The target was a TPR repeat-containing protein from Mycobacterium, possibly a single domain of it.

Target sequence: MARGSEAVELSGDAADELRIVAAGARADLGQLEQALTVLSTPQLDPGRTGSTAARLFYAYAEILLALGRGDEALQWFLRSAAADIDGVTDAEDRVDELGAREQK

Starting nanobody, numbered sequentially along the chain: EVQLVESGGGLVQAGDSLRLSCTASGRTPRSYYMAWFRQAPGKEREFVSVINTKNGDTDYADSVRGRFSISADSAKNTVYLQMNSLKPEDTAVYYCAVRRLGYYDPRDYSEEYLHWGQGTQVTVSS

Structure prediction before any mutation:
Amino acid sequence: MARGSEAVELSGDAADELRIVAAGARADLGQLEQALTVLSTPQLDPGRTGSTAARLFYAYAEILLALGRGDEALQWFLRSAAADIDGVTDAEDRVDELGAREQK
Amino acid sequence: EVQLVESGGGLVQAGDSLRLSCTASGRTPRSYYMAWFRQAPGKEREFVSVINTKNGDTDYADSVRGRFSISADSAKNTVYLQMNSLKPEDTAVYYCAVRRLGYYDPRDYSEEYLHWGQGTQVTVSS
């Protein structure tokens, strides 16, 4: 979190890309709730589109899945696929994988 | 699982061209990043080029930009690296590697590549 007006501001997509890396690192340490919190900012807005939004939603979905919250994860993978107008994720494949698992 | 086979390496003269191929077989993802890395003797493995097989986007290390070109033939599950204007400094073992598109940027994260080929030697003599 940036402090005050004197901080070097990272905004928009650049800030989100850093949040994604930070959340992934926390998840690798088994700190799944903390990883989810890192991504839970106003930038986690399902109306966004573009490569960074798609990655952000994907990362959020991954952490939810690791927490056992599969129905929520599926929703965020769907949001990732919808945001992914430039084709930078395989969110559609993740939706198919989870859909097959849930139906069984 | 997925297997990667590189081909096309060899001994060439400075200024020559060479085309490497990497063919994926087995349980390949529908779309993936395919990257070329290289390792010269006594040096760290370094990124060369990457293609997103879903959208066709490419990127290159600065040392090869303008000389090397990466392309894909999805029907053959094959990615090519066209290497033009080769220099002795390009001498290395070239490895192809594959990763899921996931959520990480594909450059500089070699540990995220889960499947690697065995490598093909490229030697450029003066």

All structures and binding outcomes were computational predictions, and none was measured.

The first mutant changed binder Tyr104 to Gln in CDR3 and was computed to be strongly favorable. The tyrosine had rested against target Gly24, whereas the glutamine only grazed target Gly24, Asp28 and Arg55. Binder Tyr103 now also lay against Gly24, suggesting that removing one ring let its neighbor settle against the helix. This mutant became the current lead.

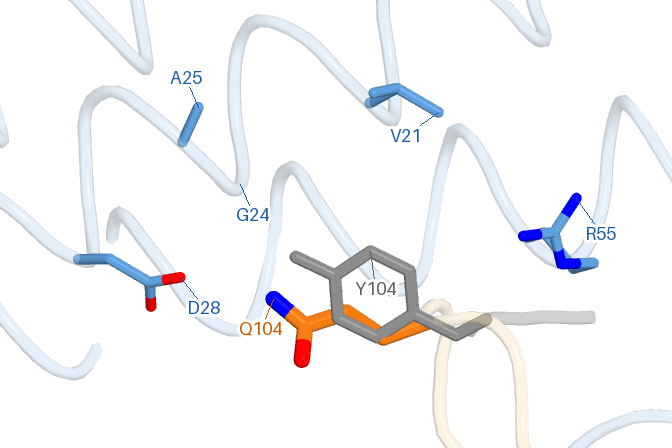
Tyr104 to Gln near target Gly24, Asp28 and Arg55, with the old side chain gray, the new one orange and target residues blue. Each close-up shows one of several predicted models, with close polar atoms joined by dashes; the text follows the consensus of the predictions, so the two can differ.

Changing binder Lys54 to Pro, Arg100 to Pro and Tyr103 to Val was computed to be highly unfavorable. Lys54 had formed a salt bridge with target Asp84, and Arg100 with target Asp90 and Glu97. Tyr103 had nestled among target Ile20, Gly24, Arg55, Tyr58, Ala59 and Glu62. The mutant could not be placed reliably, so lost charges, lost packing and proline's backbone constraints were all possible causes.

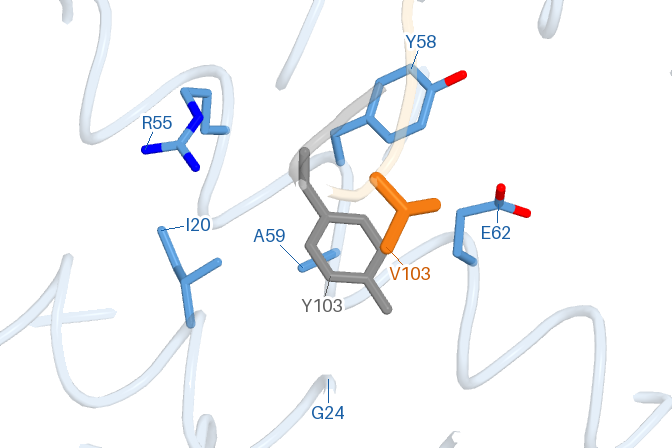
Tyr103 to Val, superimposed on the earlier pose, with target Ile20, Arg55, Tyr58 and Glu62.

Binder Ser31 to Ile, Arg100 to Gly and Leu101 to Ile were together computed to be very unfavorable. Ser31 had only brushed target Asp90 and Asp93, while Leu101 had lain along the target loop at Val88, Thr89 and Asp90. No dependable complex emerged. Glycine could not supply the arginine's salt bridges, a plausible but unisolated cause.

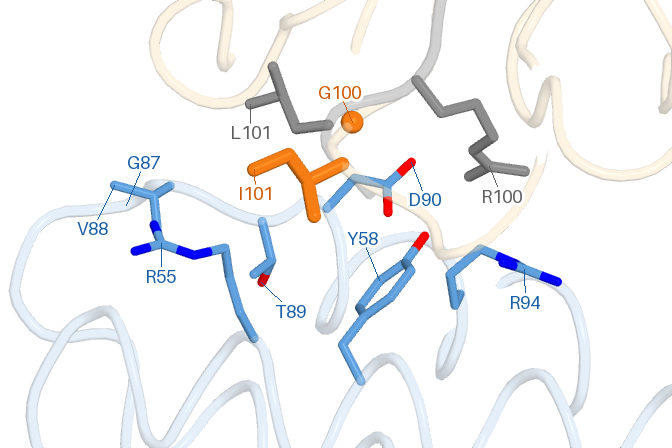
Leu101 to Ile and Arg100 to Gly beside target Val88, Thr89, Asp90 and Arg94.

A mutant combining binder Asp57 to Asn, Glu111 to Arg and Glu112 to Leu was computed to be favorable. Glu111 had sat near the like charge of target Asp28, and the arginine formed a salt bridge there instead. Positions 57 and 112 made no consistent target contact before or after. Turning repulsion into attraction probably helped, although shedding negative charge near an acidic target might also have contributed. All three changes entered the current lead.

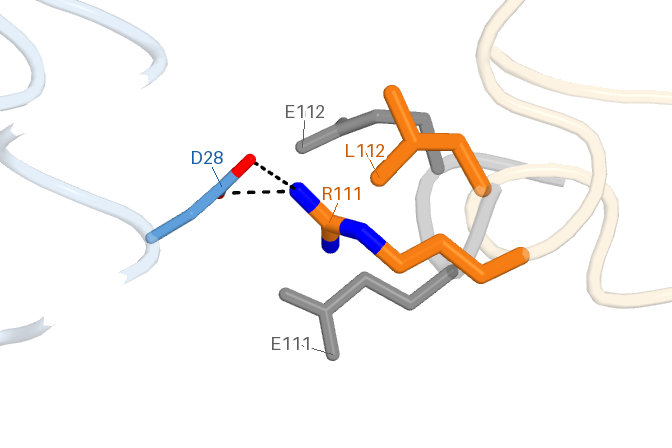
Glu111 to Arg and Glu112 to Leu with target Asp28.

For binder Ser31 to Arg, Lys54 to His and Gly102 to Tyr, the computed effect was strongly unfavorable. In the current lead, Lys54 touched target Gly87 and hydrogen-bonded to the Thr89 backbone besides pairing with Asp84, and the backbone of binder Gly102 bonded to target Asp90. The mutant's placement was uncertain, but a mostly neutral histidine or a bulky ring at 102 could have disturbed these contacts.

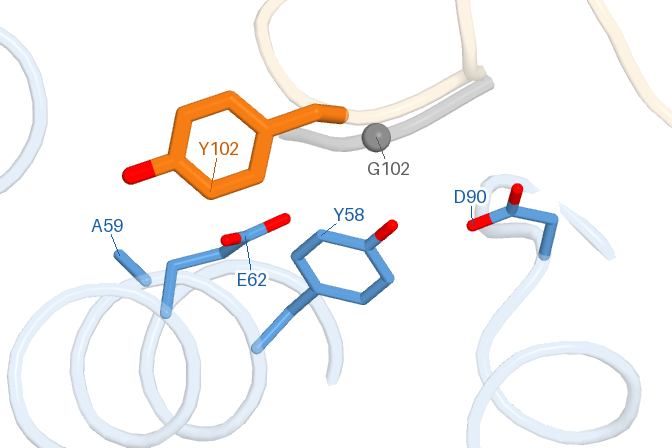
Gly102 to Tyr near target Tyr58, Ala59, Glu62 and Asp90.

On its own, binder Gly102 to Leu was computed to be highly unfavorable. The leucine packed against target Tyr58, and the hydrogen bond from position 102 to target Asp90 gave way to one between the backbones of binder Leu101 and Asp90. Added packing was no guarantee of improvement: this turn may have depended on glycine's small size and flexibility.

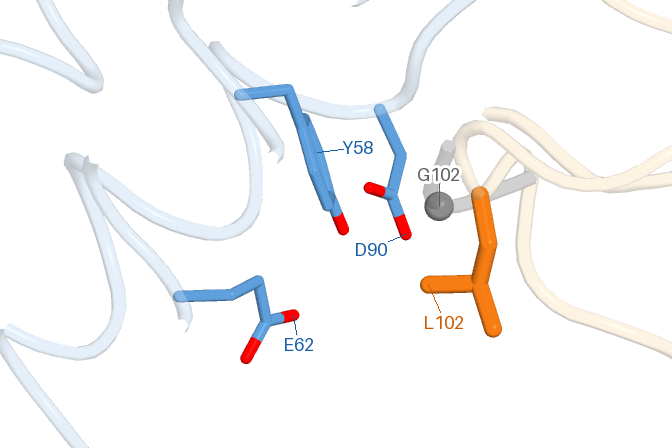
Gly102 to Leu with target Tyr58, Glu62 and Asp90.

The change of binder Tyr103 to His was computed to be very unfavorable. Histidine kept contact with target Ile20, Arg55, Tyr58 and Ala59 and hydrogen-bonded to Glu62, but lost the Gly24 contact and the backbone bond to Arg55. Elsewhere, binder Lys54 gained a salt bridge to target Glu92, while binder Arg111 lost its bridge to Asp28. The smaller, more polar ring probably filled the site less well.

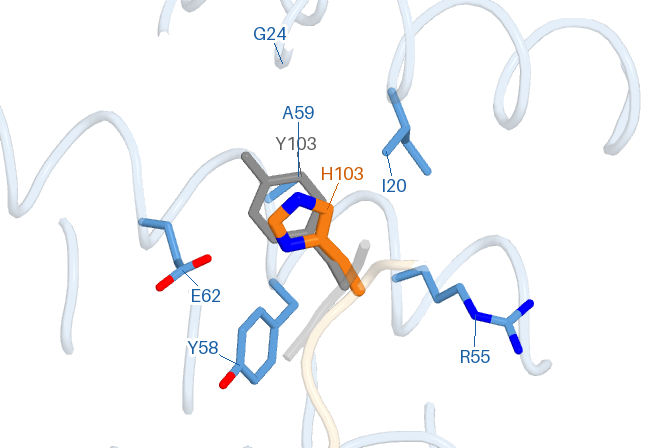
Tyr103 to His among target Ile20, Gly24, Arg55, Tyr58 and Glu62.

Pairing binder Tyr103 to Glu with Tyr109 to Phe gave a strongly unfavorable computed result. The glutamate still touched target Ile20, Tyr58 and Ala59, but brought a negative charge close to Glu62. Position 109 lost its glancing contact with target Asp28. Repulsion and lost aromatic packing at 103 seemed the likelier explanation, though neither change was tested alone.

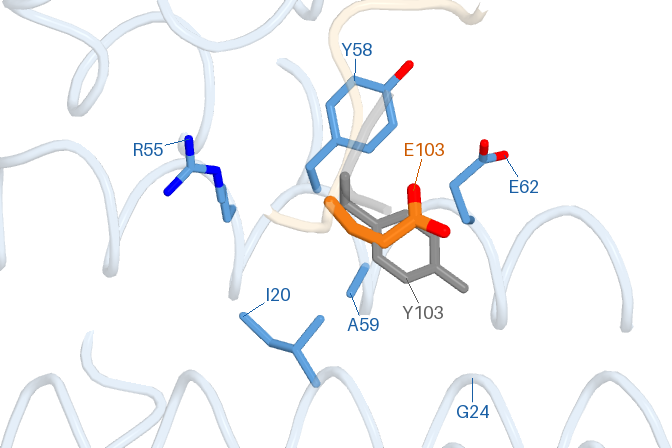
Tyr103 to Glu beside target Ile20, Tyr58, Ala59 and Glu62.

Binder Arg100 to Glu with Tyr103 to Phe was computed to be highly unfavorable, and yielded no trustworthy binding geometry. An acid replaced the base that had paired with target Asp90 and Glu97, presumably inviting repulsion. Any cost of removing the tyrosine hydroxyl could not be separated from this.

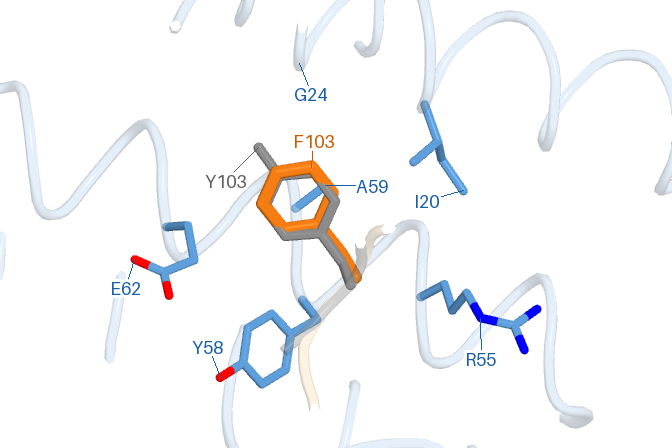
Tyr103 to Phe with target Ile20, Arg55, Tyr58 and Glu62.

When binder Leu101 to Phe accompanied Tyr103 to Phe, the mutant was computed to be very unfavorable. Its contacts could not be assigned with confidence. A ring may have fitted poorly where leucine had met target Val88, Thr89 and Asp90, or the hydroxyl at binder position 103 may have mattered.

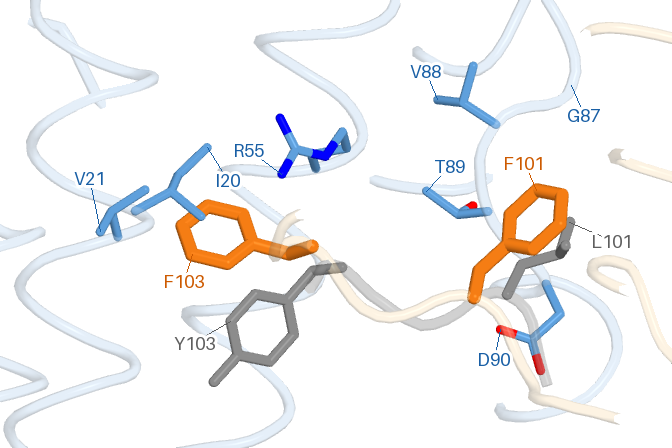
Tyr103 to Phe and Leu101 to Phe, overlaid on the earlier pose, with target Ile20, Arg55, Val88 and Asp90.

Together, binder Ser31 to Lys and Asn55 to His were computed to be strongly unfavorable. Asn55, in CDR2, had hydrogen-bonded to the backbone of target Asp86 and Gly87, whereas binder Ser31 was peripheral. The prediction settled on no clear arrangement, but histidine may have been unable to reproduce the compact amide's bonds.

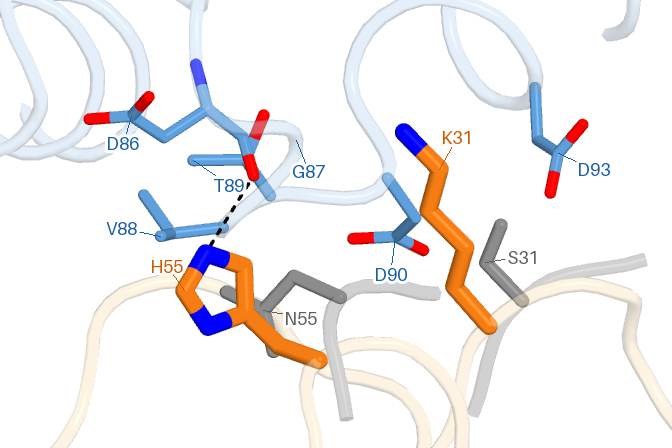
Asn55 to His and Ser31 to Lys near target Asp86, Gly87, Asp90 and Asp93.

The computed effect of binder Lys54 to Asn with Tyr103 to Leu was highly unfavorable. These changes removed both the charge that had paired with target Asp84 and the ring that had lain against the target helices. Without a reliable model of the complex, their shares of the loss remained unknown.

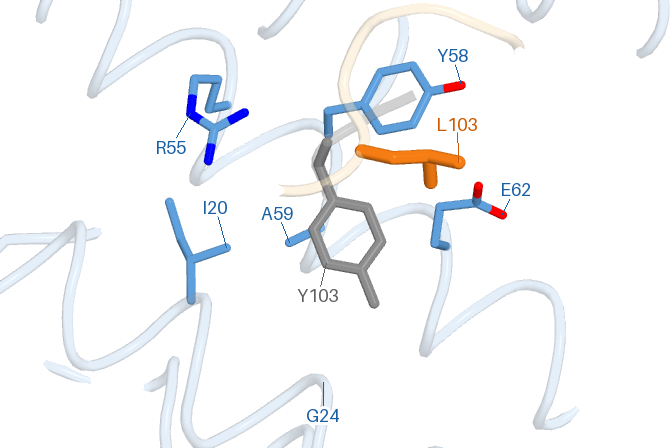
Tyr103 to Leu among target Ile20, Arg55, Tyr58 and Glu62.

Binder Leu101 to Met was computed to be unfavorable. Methionine lay against the same target residues as leucine, Val88, Thr89 and Asp90, so the contacts did not explain the difference.

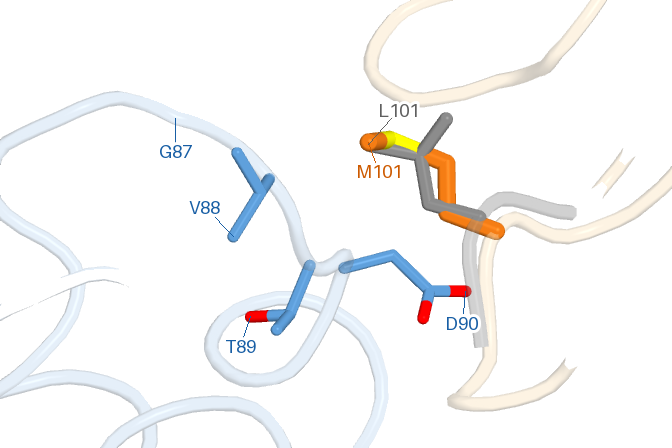
Leu101 to Met beside target Val88, Thr89 and Asp90.

A mutant carrying binder Asn55 to Ser, Arg100 to Phe and Tyr103 to Phe was computed to be very unfavorable. Its position on the target was unresolved. Phenylalanine at 100 could not form salt bridges with target Asp90 and Glu97, and serine may have been too short to reach the Asp86 and Gly87 backbone, but no change could be singled out.

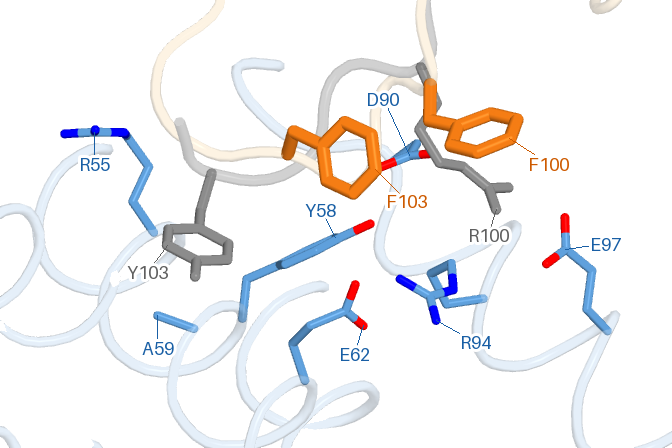
Tyr103 to Phe and Arg100 to Phe, placed on the earlier pose, with target Tyr58, Glu62, Asp90 and Glu97.

Changing binder Leu101 to Pro was computed to be strongly unfavorable. Proline retained contact with target Thr89 and Asp90 but not Val88. The effect extended to CDR2: binder Lys54 lost its bonds to target Asp84 and Thr89, and binder Asn55 its bond to Gly87. A constrained CDR3 backbone may have shifted the nanobody along this target loop.

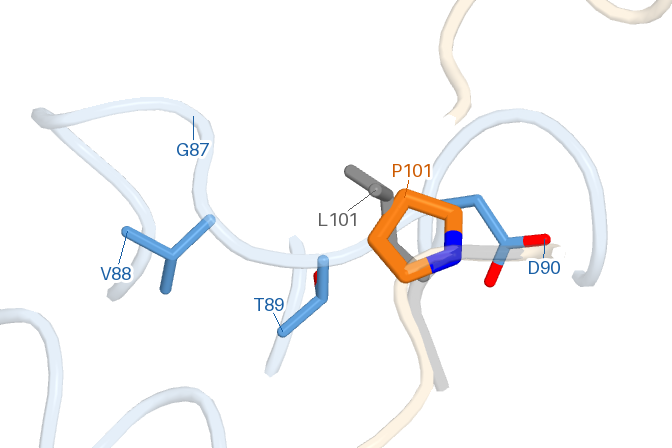
Leu101 to Pro with target Gly87, Val88, Thr89 and Asp90.

Binder Met34 to Leu and Arg99 to Ala were jointly computed to be favorable. Neither position consistently touched the target before or after, so the effect was probably indirect, perhaps through CDR3 positioning. Binder Tyr109 now packed against and hydrogen-bonded to target Asp28. Binder Leu101 lost contact with target Val88 but gained a backbone bond to Asp90, replacing that from binder Gly102. Both changes joined the current lead.

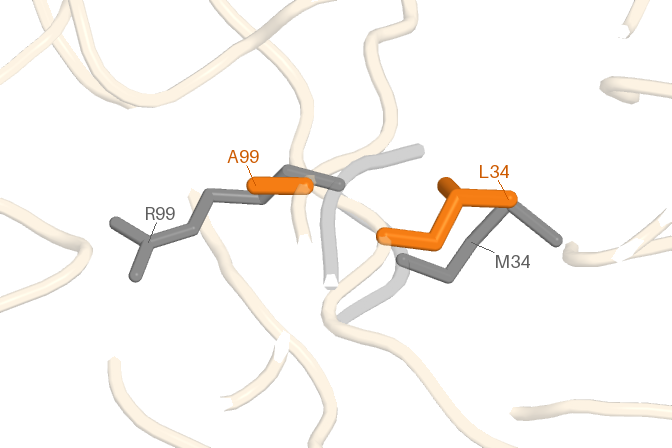
Met34 to Leu and Arg99 to Ala, with no target residue near enough to be drawn.

As a single change, binder Tyr103 to Leu was computed to be highly unfavorable. Of the tyrosine's broad contacts, leucine kept only target Tyr58. New backbone bonds formed from binder Leu101 and Gly102 to target Tyr58 and Val88, respectively, but binder Tyr109 released target Asp28 and binder Asn55 lost its bond to Gly87. Hydrophobicity alone apparently could not replace the ring's reach.

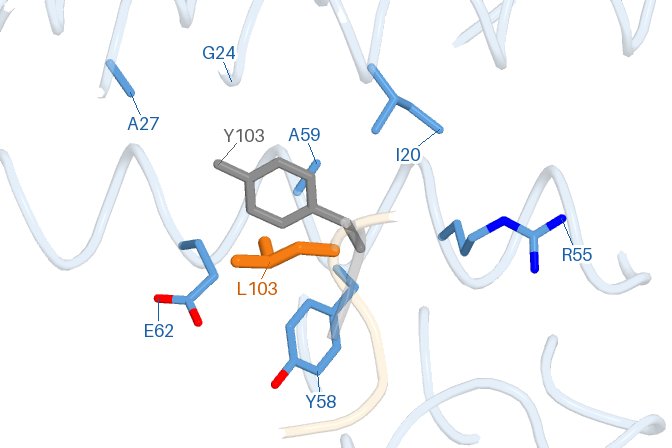
Tyr103 to Leu near target Ile20, Gly24, Ala27, Arg55 and Tyr58.

The best design overall carried Met34 to Leu, Asp57 to Asn, Arg99 to Ala, Tyr104 to Gln, Glu111 to Arg and Glu112 to Leu. It was computed to be far more favorable than the starting nanobody, and its interface was confidently predicted.

Final sequence: EVQLVESGGGLVQAGDSLRLSCTASGRTPRSYYLAWFRQAPGKEREFVSVINTKNGNTDYADSVRGRFSISADSAKNTVYLQMNSLKPEDTAVYYCAVARLGYQDPRDYSRLYLHWGQGTQVTVSS

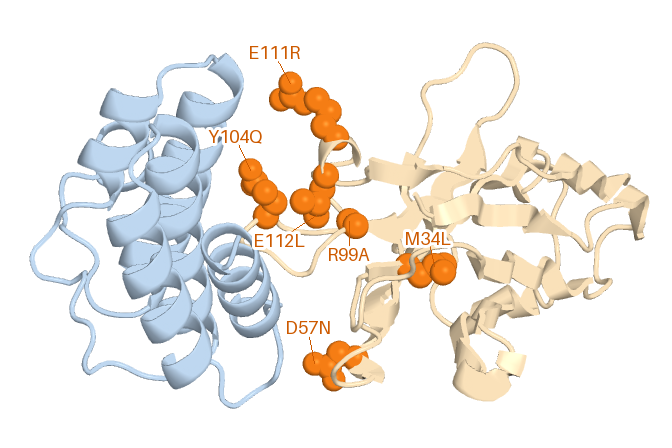
The final complex, with the target pale blue, the binder pale orange and side chains that differ from the start as orange spheres.

The predictions favored a binder with an aromatic anchor and positive charges facing the target's acids. The anchor was Tyr103, set against target Ile20, Gly24, Arg55, Tyr58, Ala59 and Glu62. In the final model, binder Lys54 paired with target Asp84 and Glu92, binder Arg100 with Asp90 and Glu97, binder Arg111 with Asp28, and the untested binder Arg30 with Asp93 and Asp96. Binder Tyr109 also engaged Asp28, while binder Asn52 and Asn55 hydrogen-bonded to the target backbone around Gly87. Support for these charged and polar positions came only from modelled contacts and combined changes.

Single changes gave firmer evidence: the predictions preferred leucine at binder position 101, glycine at 102, tyrosine at 103 and glutamine over tyrosine at 104. They disfavored methionine and especially proline at 101, bulk at 102 and smaller side chains at 103. Less directly, they argued against removing the positive charges at 54 and 100 or placing an acid opposite target Asp28, Glu62 or Asp90.